# Shaping a nanobody against a DUF4242 domain

A single phenylalanine supplies the only aromatic ring in this binding site, among loops and helices dotted with acidic and small hydrophobic residues. The target is a DUF4242 domain-containing protein from Actinomycetes, possibly just one domain of it, and the binder is a 125-residue nanobody.

Target sequence: MPRYLVERTFTDGLDIPMNADGVATCSAVVNANTKQDVTWVHSYVTTDKTSTFCIYDAPSPEAIRAAAEETQLPIDRITEVRVLDPYFYV

Starting nanobody: QVQLVESGGGVVQPGRSLRLSCAASGSTSILFEMGWYRQAPGKQRELVASIVIVYRIKNYADSVKGRFTISRDNSKNTMYLQMNSLKPEDTAVYYCYAERFDIDNPGSTEKIDYWGQGTQVTVSS

Structure prediction before any mutation:
């Protein structure tokens, strides 16, 4: 399964509450991903919350875009990537 | 289980301003998107403005960009539409709407919509 880096911009800052609101949105994102065989690995969010860098395993960039459409997630760029992990060299 | 109540509509002259309010009550913590639609007589209901709540992304119809501003207060229970430089073409019934995902149904991406009763805005001389 190819791995992708997805970059997103939220001009006014992503507001992910640590409560039921955040759970509902994240659950919907996971459900949309599953319909497209997209697995959310993890994300990095900048401290000002205006940029996210999301790691997905997915069959194609098209699958990622289709899943994002259902939950209105913006996409700036999708780049196919591979893992470079120091643990691999220990 | 979300109730939406609009207020602030009325009759105004062209070039004037109105501020619409939408008070939300009930299970509001799970809402994904809120916004305003309008419907003029004999026309289809059209999107005016919306906020995707968690993303803080605001959307506007081209016909209102630069004139209308959508916002929510800090409590997130009330949404506003500031309507400036009103034109006769803005005459319509304005409906508050809210939307959530049906997260109670496993694997679903279906959405559940809630609508207010509407408030009349009339722009005439």
């Amino acid at each position: 399964m190819p791995r992708y880096l997805v970059e997103r911009t939220f001009t006014d800052g992503l507001d992910i509450p640590m409560n039921a609101d955040g759970v509902a949105t994240c659950s919907a994102v996971v459900n949309a991903n599953t319909k497209q065989d997209v697995t959310w690995v993890h994300s990095y969010v900048t401290t000002d919350k205006t940029s996210t860098f999301c790691i997905y395993d997915a069959p194609s960039p098209e699958a990622i875009r289709a899943a994002a459409e259902e939950t209105q997630l913006p996409i700036d760029r999708i780049t196919e990537v591979r893992v470079l992990d120091p643990y691999f060299y220990v | 289980q979300v109730q939406l109540v609009e207020s602030g509509g009325g009759v105004v002259q062209p070039g004037r301003s109105l501020r619409l309010s939408c008070a939300a009550s009930g299970s509001t913590s799970i809402l994904f998107e809120m916004g305003w639609y309008r419907q003029a007589p004999g026309k289809q209901r059209e999107l005016v403005a919306s906020i995707v709540i968690v993303y803080r992304i605001k959307n506007y119809a081209d016909s209102v960009k630069g004139r209308f501003t959508i916002s929510r207060d800090n409590s997130k229970n009330t949404m506003y539409l500031q309507m400036n430089s009103l034109k006769p073409e803005d005459t319509a019934v304005y409906y508050c709407y809210a939307e959530r995902f049906d997260i109670d149904n496993p694997g679903s991406t279906e959405k559940i919509d809630y609508w207010g009763q509407g408030t009349q805005v009339t722009v005439s001389s």

All structures and binding outcomes here are computational predictions, not measurements. Numbering runs sequentially along each chain, without an antibody numbering scheme.

Initially, the nanobody's CDR2 loop meets the target loops around Phe10 and Pro74. CDR1 lies near target Asp21, Thr25 and Gln72, while CDR3 follows the helix running through Ala28 and Lys35. Each candidate is built on the best design so far and compared with it.

## Candidate 1: I30R+F32L+I57D+T109S

Problem: Does I30R+F32L+I57D+T109S make the nanobody bind better?

Solution: No, predicted binding is far worse. No reliable pose emerges, so only the old contacts offer clues. Binder Phe32 rests against target Thr25, Thr71 and Gln72, and Ile57 against Phe10 and Pro74. Shrinking the first and charging the second could spoil that packing, but no individual change can be blamed.

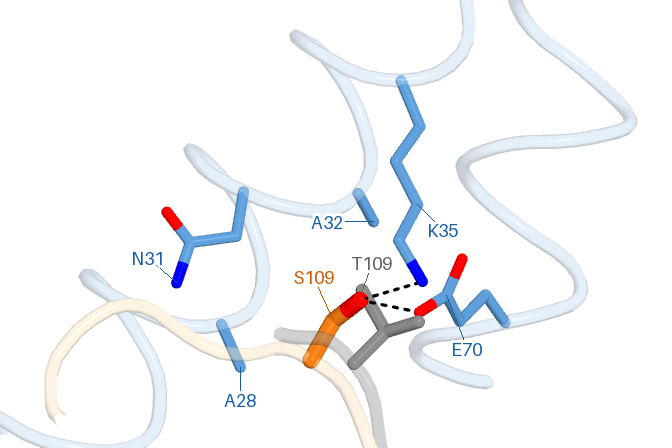
T109S near target Ala32, Lys35 and Glu70, with the old side chain gray, the new one orange and target residues blue. Throughout, dashed lines are the polar contacts of just the one model drawn; the text follows the consensus of the predictions, so the two can differ.

## Candidate 2: F32E+V54L+R56Y+N59D

Problem: Is F32E+V54L+R56Y+N59D positive, negative or null for affinity?

Solution: Strongly negative, by prediction. The new arrangement is uncertain. In CDR2, R56Y removes the charge that pairs with target Asp15, while F32E and N59D add acids beside an already acidic site. Poorer charge matching is a plausible cause.

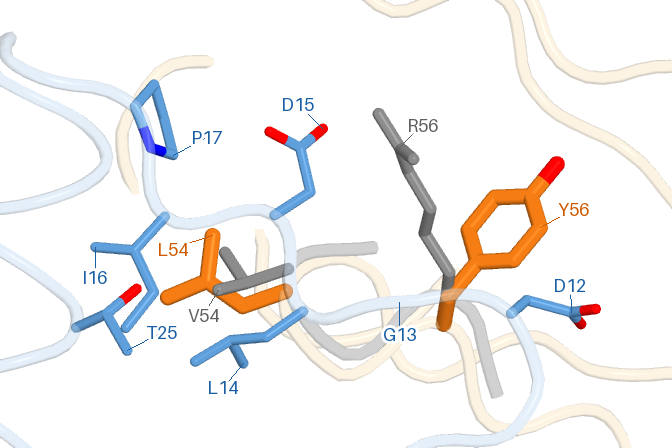
V54L and R56Y beside target Asp12, Asp15 and Ile16.

## Candidate 3: I57L+E99S+G107Y+I112Y

Problem: What does I57L+E99S+G107Y+I112Y do to the strength of the complex?

Solution: It is predicted to weaken it. Binder Leu57 keeps target Pro74 but loses Phe10 in this model. In CDR3, Tyr107 only grazes target Asn31, and positions 99 and 112 make no lasting contact. Losing Phe10 may matter, though the changes cannot be separated.

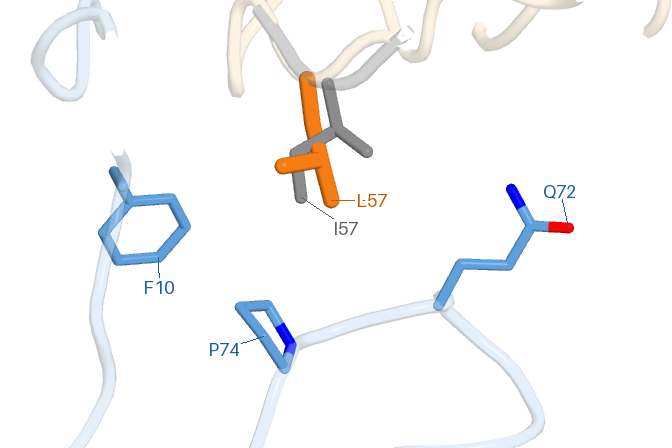
I57L with target Phe10, Gln72 and Pro74.

## Candidate 4: T28H+V54F+Y55F+G107W

Problem: Does T28H+V54F+Y55F+G107W improve binding?

Solution: No, modelled binding falls. Binder Phe54 spreads onto target Pro17 and Asp21, and Trp107 reaches Thr34. However, Phe55 lacks the hydroxyl for Tyr55's hydrogen bond to the target's Thr71 backbone. Binder Arg56 also loses its salt bridge to Asp15, and Ser108 its bond to Asn31. Extra packing apparently cannot repay those polar losses.

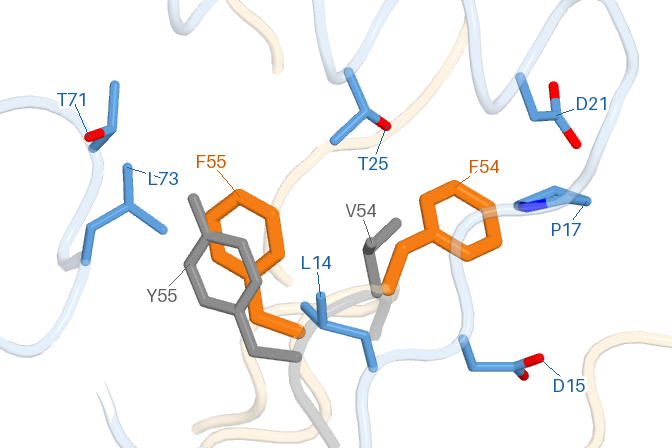
Y55F and V54F among target Leu14, Asp15, Pro17 and Thr71.

## Candidate 5: S29E+F32T+Y55Q+K111Y

Problem: How does S29E+F32T+Y55Q+K111Y rate for affinity?

Solution: Negative, according to the prediction. Without a dependable pose, explanations are tentative. The binder gives up the rings of Phe32 and Tyr55, the latter nestled against target Phe10, Leu14 and Leu73. Smaller polar replacements probably cover that surface poorly, and S29E adds an acid near target Asp21.

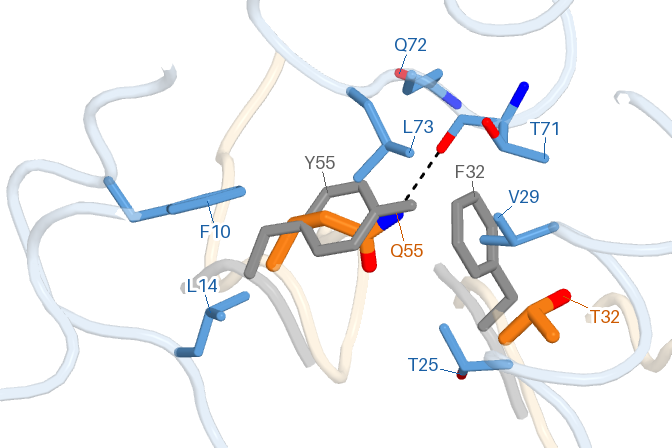
Y55Q and F32T near target Phe10, Leu14, Thr25 and Leu73.

## Candidate 6: S29Y+I57N+F101H

Problem: How does S29Y+I57N+F101H affect the complex?

Solution: It is expected to weaken it greatly. The binder cannot be placed with confidence. Its Ile57 and Phe101, the latter lying on target Ala28 and Thr71, both become more polar, which may make them costlier to bury.

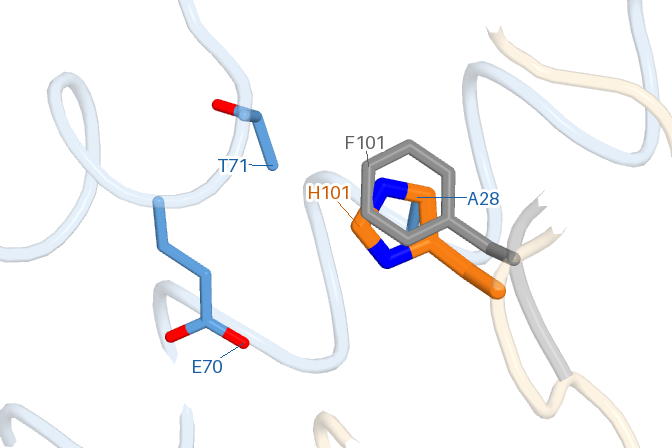
F101H beside target Ala28, Glu70 and Thr71.

## Candidate 7: V54Q+I103T+G107Y+T109S

Problem: Does V54Q+I103T+G107Y+T109S make the nanobody bind better?

Solution: Yes, predicted binding goes up. Binder Gln54 keeps valine's backbone pairing with target Asp15 and its packing on Ile16 and Thr25. It also reaches Pro17 and hydrogen-bonds to Thr25 and the Asp21 backbone, a good match for an amide on a flexible stem.

In CDR3, Ser109 preserves the bonds to target Lys35 and Glu70, Thr103 eases off Ala24, and Tyr107 merely brushes Asn31. Gln54 looks the likeliest contributor, but it is not tested alone. All four changes carry forward.

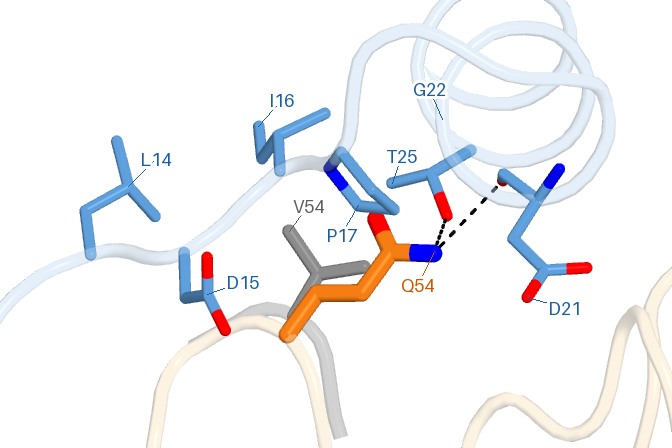
V54Q among target Asp15, Ile16, Pro17, Asp21 and Thr25.

## Candidate 8: R56H+E99H+S109E

Problem: Is R56H+E99H+S109E positive, negative or null for affinity?

Solution: Sharply negative, the model suggests. Binder Glu109 forms a salt bridge with target Lys35 but gives up serine's bond to Glu70 and its packing on Ala28 and Ala32. A hydroxyl can serve both charged neighbours, whereas an acid suits only the lysine. Binder His56 also forfeits the salt bridge to target Asp15.

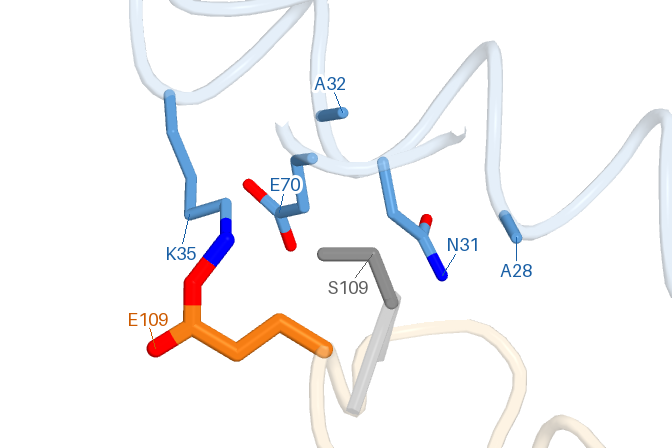
S109E beside target Ala28, Ala32, Lys35 and Glu70.

## Candidate 9: I30G+Q54V+Y107G+S109T

Problem: What does I30G+Q54V+Y107G+S109T do to the strength of the complex?

Solution: It weakens the modelled complex. Binder Val54 still packs, but loses glutamine's hydrogen bonds and, here, the backbone pairing with target Asp15. Binder Gly30 and Gly107 gain backbone bonds to target Asp21 and Asn31, and Thr109 behaves like serine. The losses at position 54 seem the best explanation.

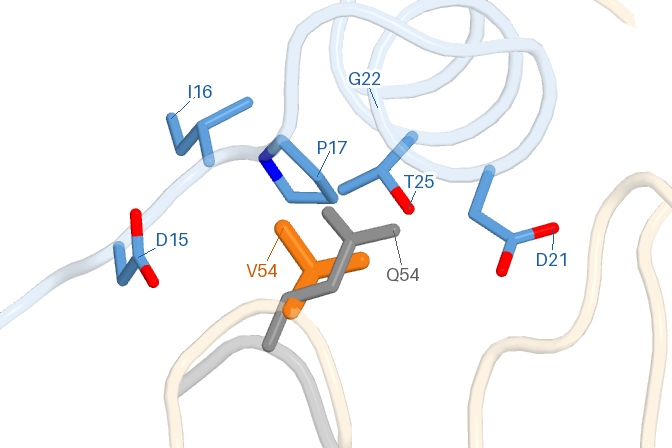
Q54V near target Asp15, Asp21 and Thr25.

## Candidate 10: Q54V+I57R+T103I+S109T

Problem: Does Q54V+I57R+T103I+S109T improve binding?

Solution: No, computed binding drops steeply. Binder Arg57 leaves target Phe10 and Pro74 to hydrogen-bond with Gln72, and Val54 again lacks the bonds to Asp21 and Thr25. Binder Ile103 packs more broadly along the target helix, evidently without making up the difference.

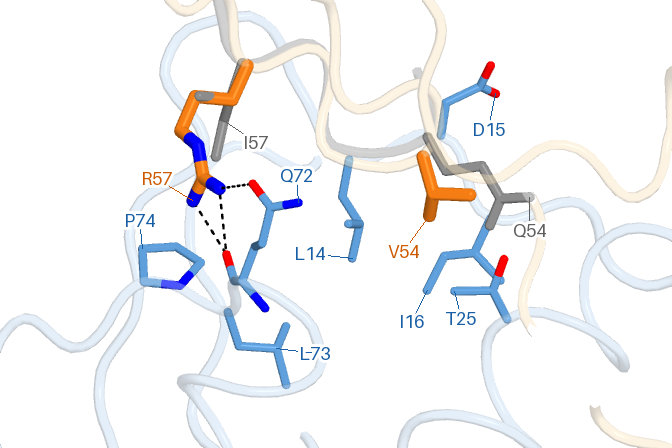
Q54V and I57R with target Ile16, Thr25, Gln72 and Pro74.

## Candidate 11: S29P+I30G+V52I

Problem: How does S29P+I30G+V52I rate for affinity?

Solution: Positive, by prediction. In CDR1, Gly30 makes a backbone hydrogen bond to target Asp21, and Pro29, though barely in contact, may steady the loop. In CDR2, the larger Ile52 now packs against target Gln72, which also gains a bond from binder Lys111.

I30G appeared in candidate 9 too, so that backbone bond alone does not guarantee a gain. All three changes are kept.

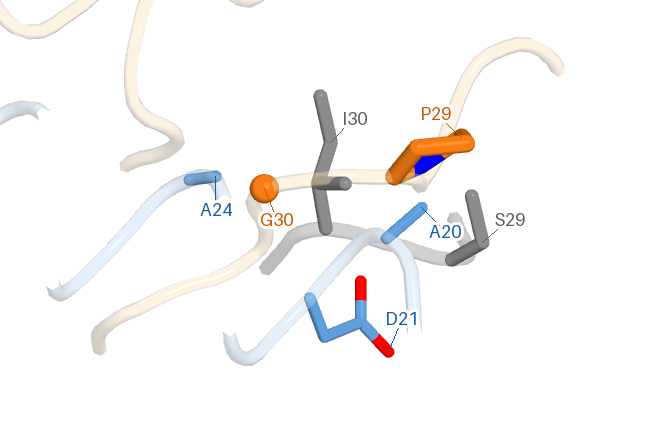
I30G and S29P beside target Ala20, Asp21 and Ala24.

## Candidate 12: I52T+F101Y+S108G+S109G

Problem: How does I52T+F101Y+S108G+S109G affect the complex?

Solution: It is predicted to weaken it substantially. Binder Gly109 has no hydroxyl for target Lys35 and Glu70, and Thr52 pulls away from Gln72. Binder Tyr101 still packs on the helix and Gly108 keeps its backbone bond to target Asn31, so positions 109 and 52 are the stronger suspects.

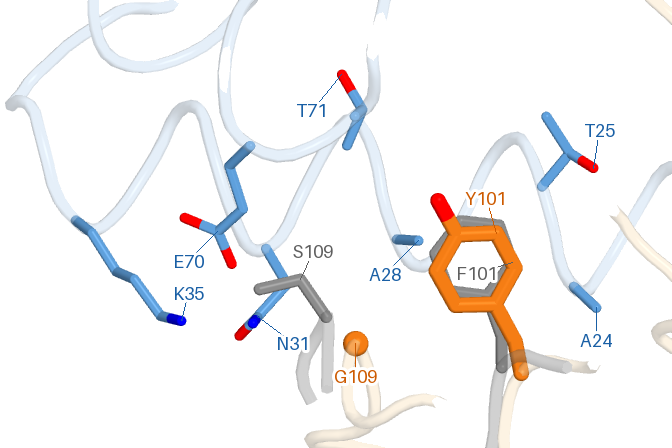
F101Y and S109G near target Thr25, Ala28, Lys35 and Glu70.

## Candidate 13: G30D+I52V+Q54R+F101Y

Problem: Does G30D+I52V+Q54R+F101Y make the nanobody bind better?

Solution: No, it is expected to bind far worse. Binder Asp30 puts a negative charge beside target Asp21, probably repelling it. Binder Arg54 gains a salt bridge to target Asp15 but surrenders the bonds to Asp21 and Thr25. Packing thins too, as binder Val52 recedes from Gln72 and Tyr101 from Thr25.

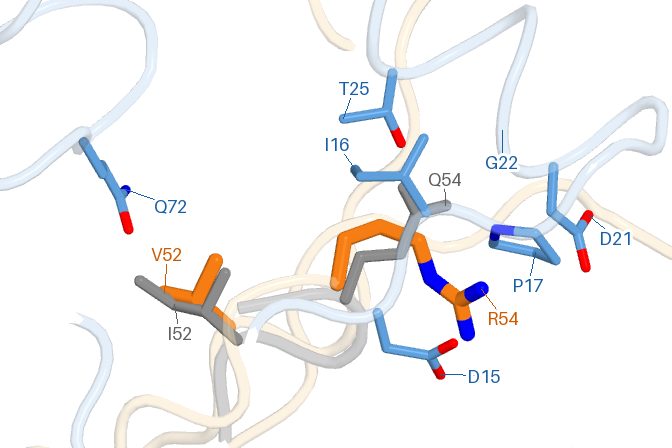
Q54R and I52V with target Asp15, Asp21, Thr25 and Gln72.

## Candidate 14: T28S+G30M+I52P+I57V

Problem: Is T28S+G30M+I52P+I57V positive, negative or null for affinity?

Solution: Heavily negative in the prediction. No trustworthy pose is available to explain it. Proline at binder position 52 could distort CDR2, Met30 might disturb the backbone bond to target Asp21, and Val57 may fall short of Phe10 and Pro74.

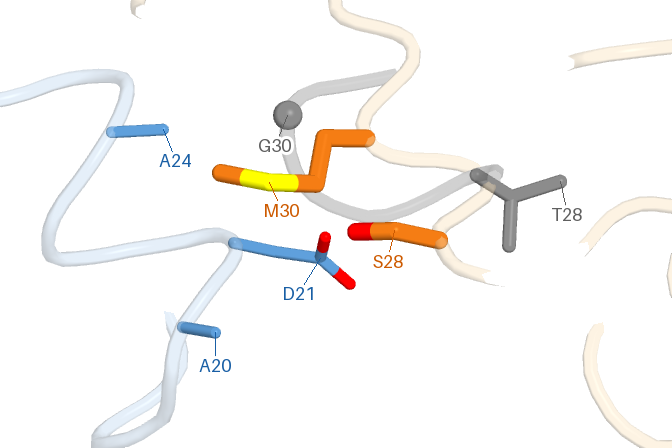
G30M and T28S near target Ala20, Asp21 and Ala24, with the variant laid onto the earlier design's pose.

## Candidate 15: I57L+E99S+D104S+D113H

Problem: What does I57L+E99S+D104S+D113H do to the strength of the complex?

Solution: It strengthens the predicted complex. Binder Leu57 holds both target Phe10 and Pro74 this time. The other changes remove CDR3 acids that have little or no contact, perhaps easing repulsion from the acidic target. Binder Phe101, Thr103 and Ser109 regain packing on target Thr71, Ala24 and Glu70, respectively.

I57L and E99S also featured in candidate 3, so context seems to matter. All four changes carry forward.

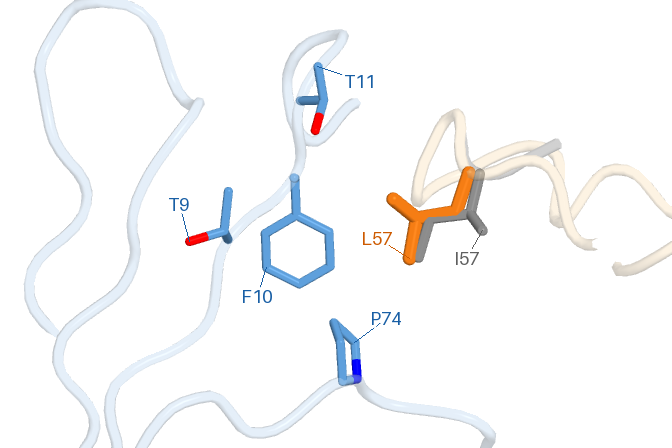
I57L beside target Phe10 and Pro74.

## Candidate 16: Q54V+L57N+S109T

Problem: Does Q54V+L57N+S109T improve binding?

Solution: No, modelled binding is much worse. Binder Asn57 scarcely reaches target Phe10 and Pro74, and Val54 loses the side-chain hydrogen bonds along with packing on Ile16 and Pro17. Binder Thr109 keeps its bonds to target Lys35 and Glu70, which points to the CDR2 changes.

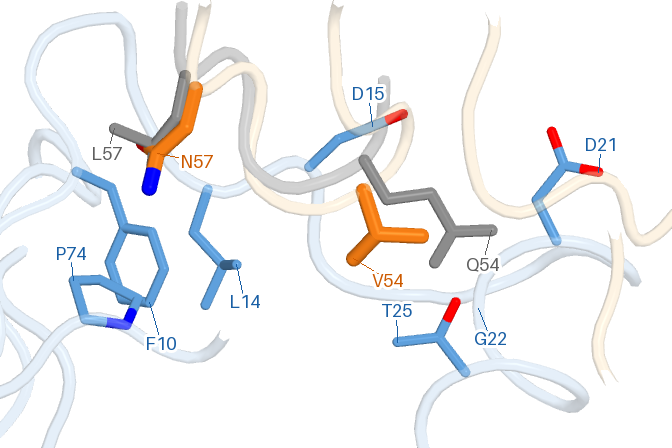
Q54V and L57N among target Phe10, Asp21, Thr25 and Pro74.

## The best design

Candidate 15 is the overall best, with a confidently modelled interface and far better predicted binding than the start. It carries S29P+I30G+V52I+V54Q+I57L+E99S+I103T+D104S+G107Y+T109S+D113H.

Final nanobody: QVQLVESGGGVVQPGRSLRLSCAASGSTPGLFEMGWYRQAPGKQRELVASIIIQYRLKNYADSVKGRFTISRDNSKNTMYLQMNSLKPEDTAVYYCYASRFDTSNPYSSEKIHYWGQGTQVTVSS

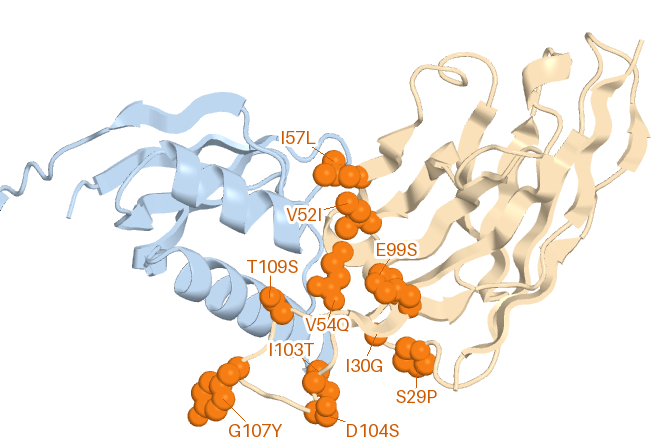
The whole final complex, with the target pale blue, the binder pale orange and side chains that differ from the start as orange spheres.

## What this target wants

The predictions favor an interface centred on CDR2. Binder position 54 does best with glutamine, hydrogen-bonding to target Thr25 and the Asp21 backbone. Tyr55 covers the target's Phe10, Leu14 and Leu73 while bonding to the Thr71 backbone. Arg56 lies against target Asp12 and Asp15, although its salt bridge is absent from the final model. Binder position 57 suits leucine or isoleucine against Phe10 and Pro74, and position 52 suits isoleucine against Gln72.

Around that core, the models favor binder Phe101 on the target helix, a small hydroxyl side chain at 109 between target Lys35 and Glu70, and a backbone at position 30 that can reach Asp21.

They disfavor polar or charged residues at binder position 57, new acids near target Asp21 or Glu70, and replacing the rings at binder positions 32 and 55 with smaller side chains. Extra bulk or a new salt bridge tends not to pay when existing hydrogen bonds are lost. Since every candidate combines changes, these preferences remain inferences.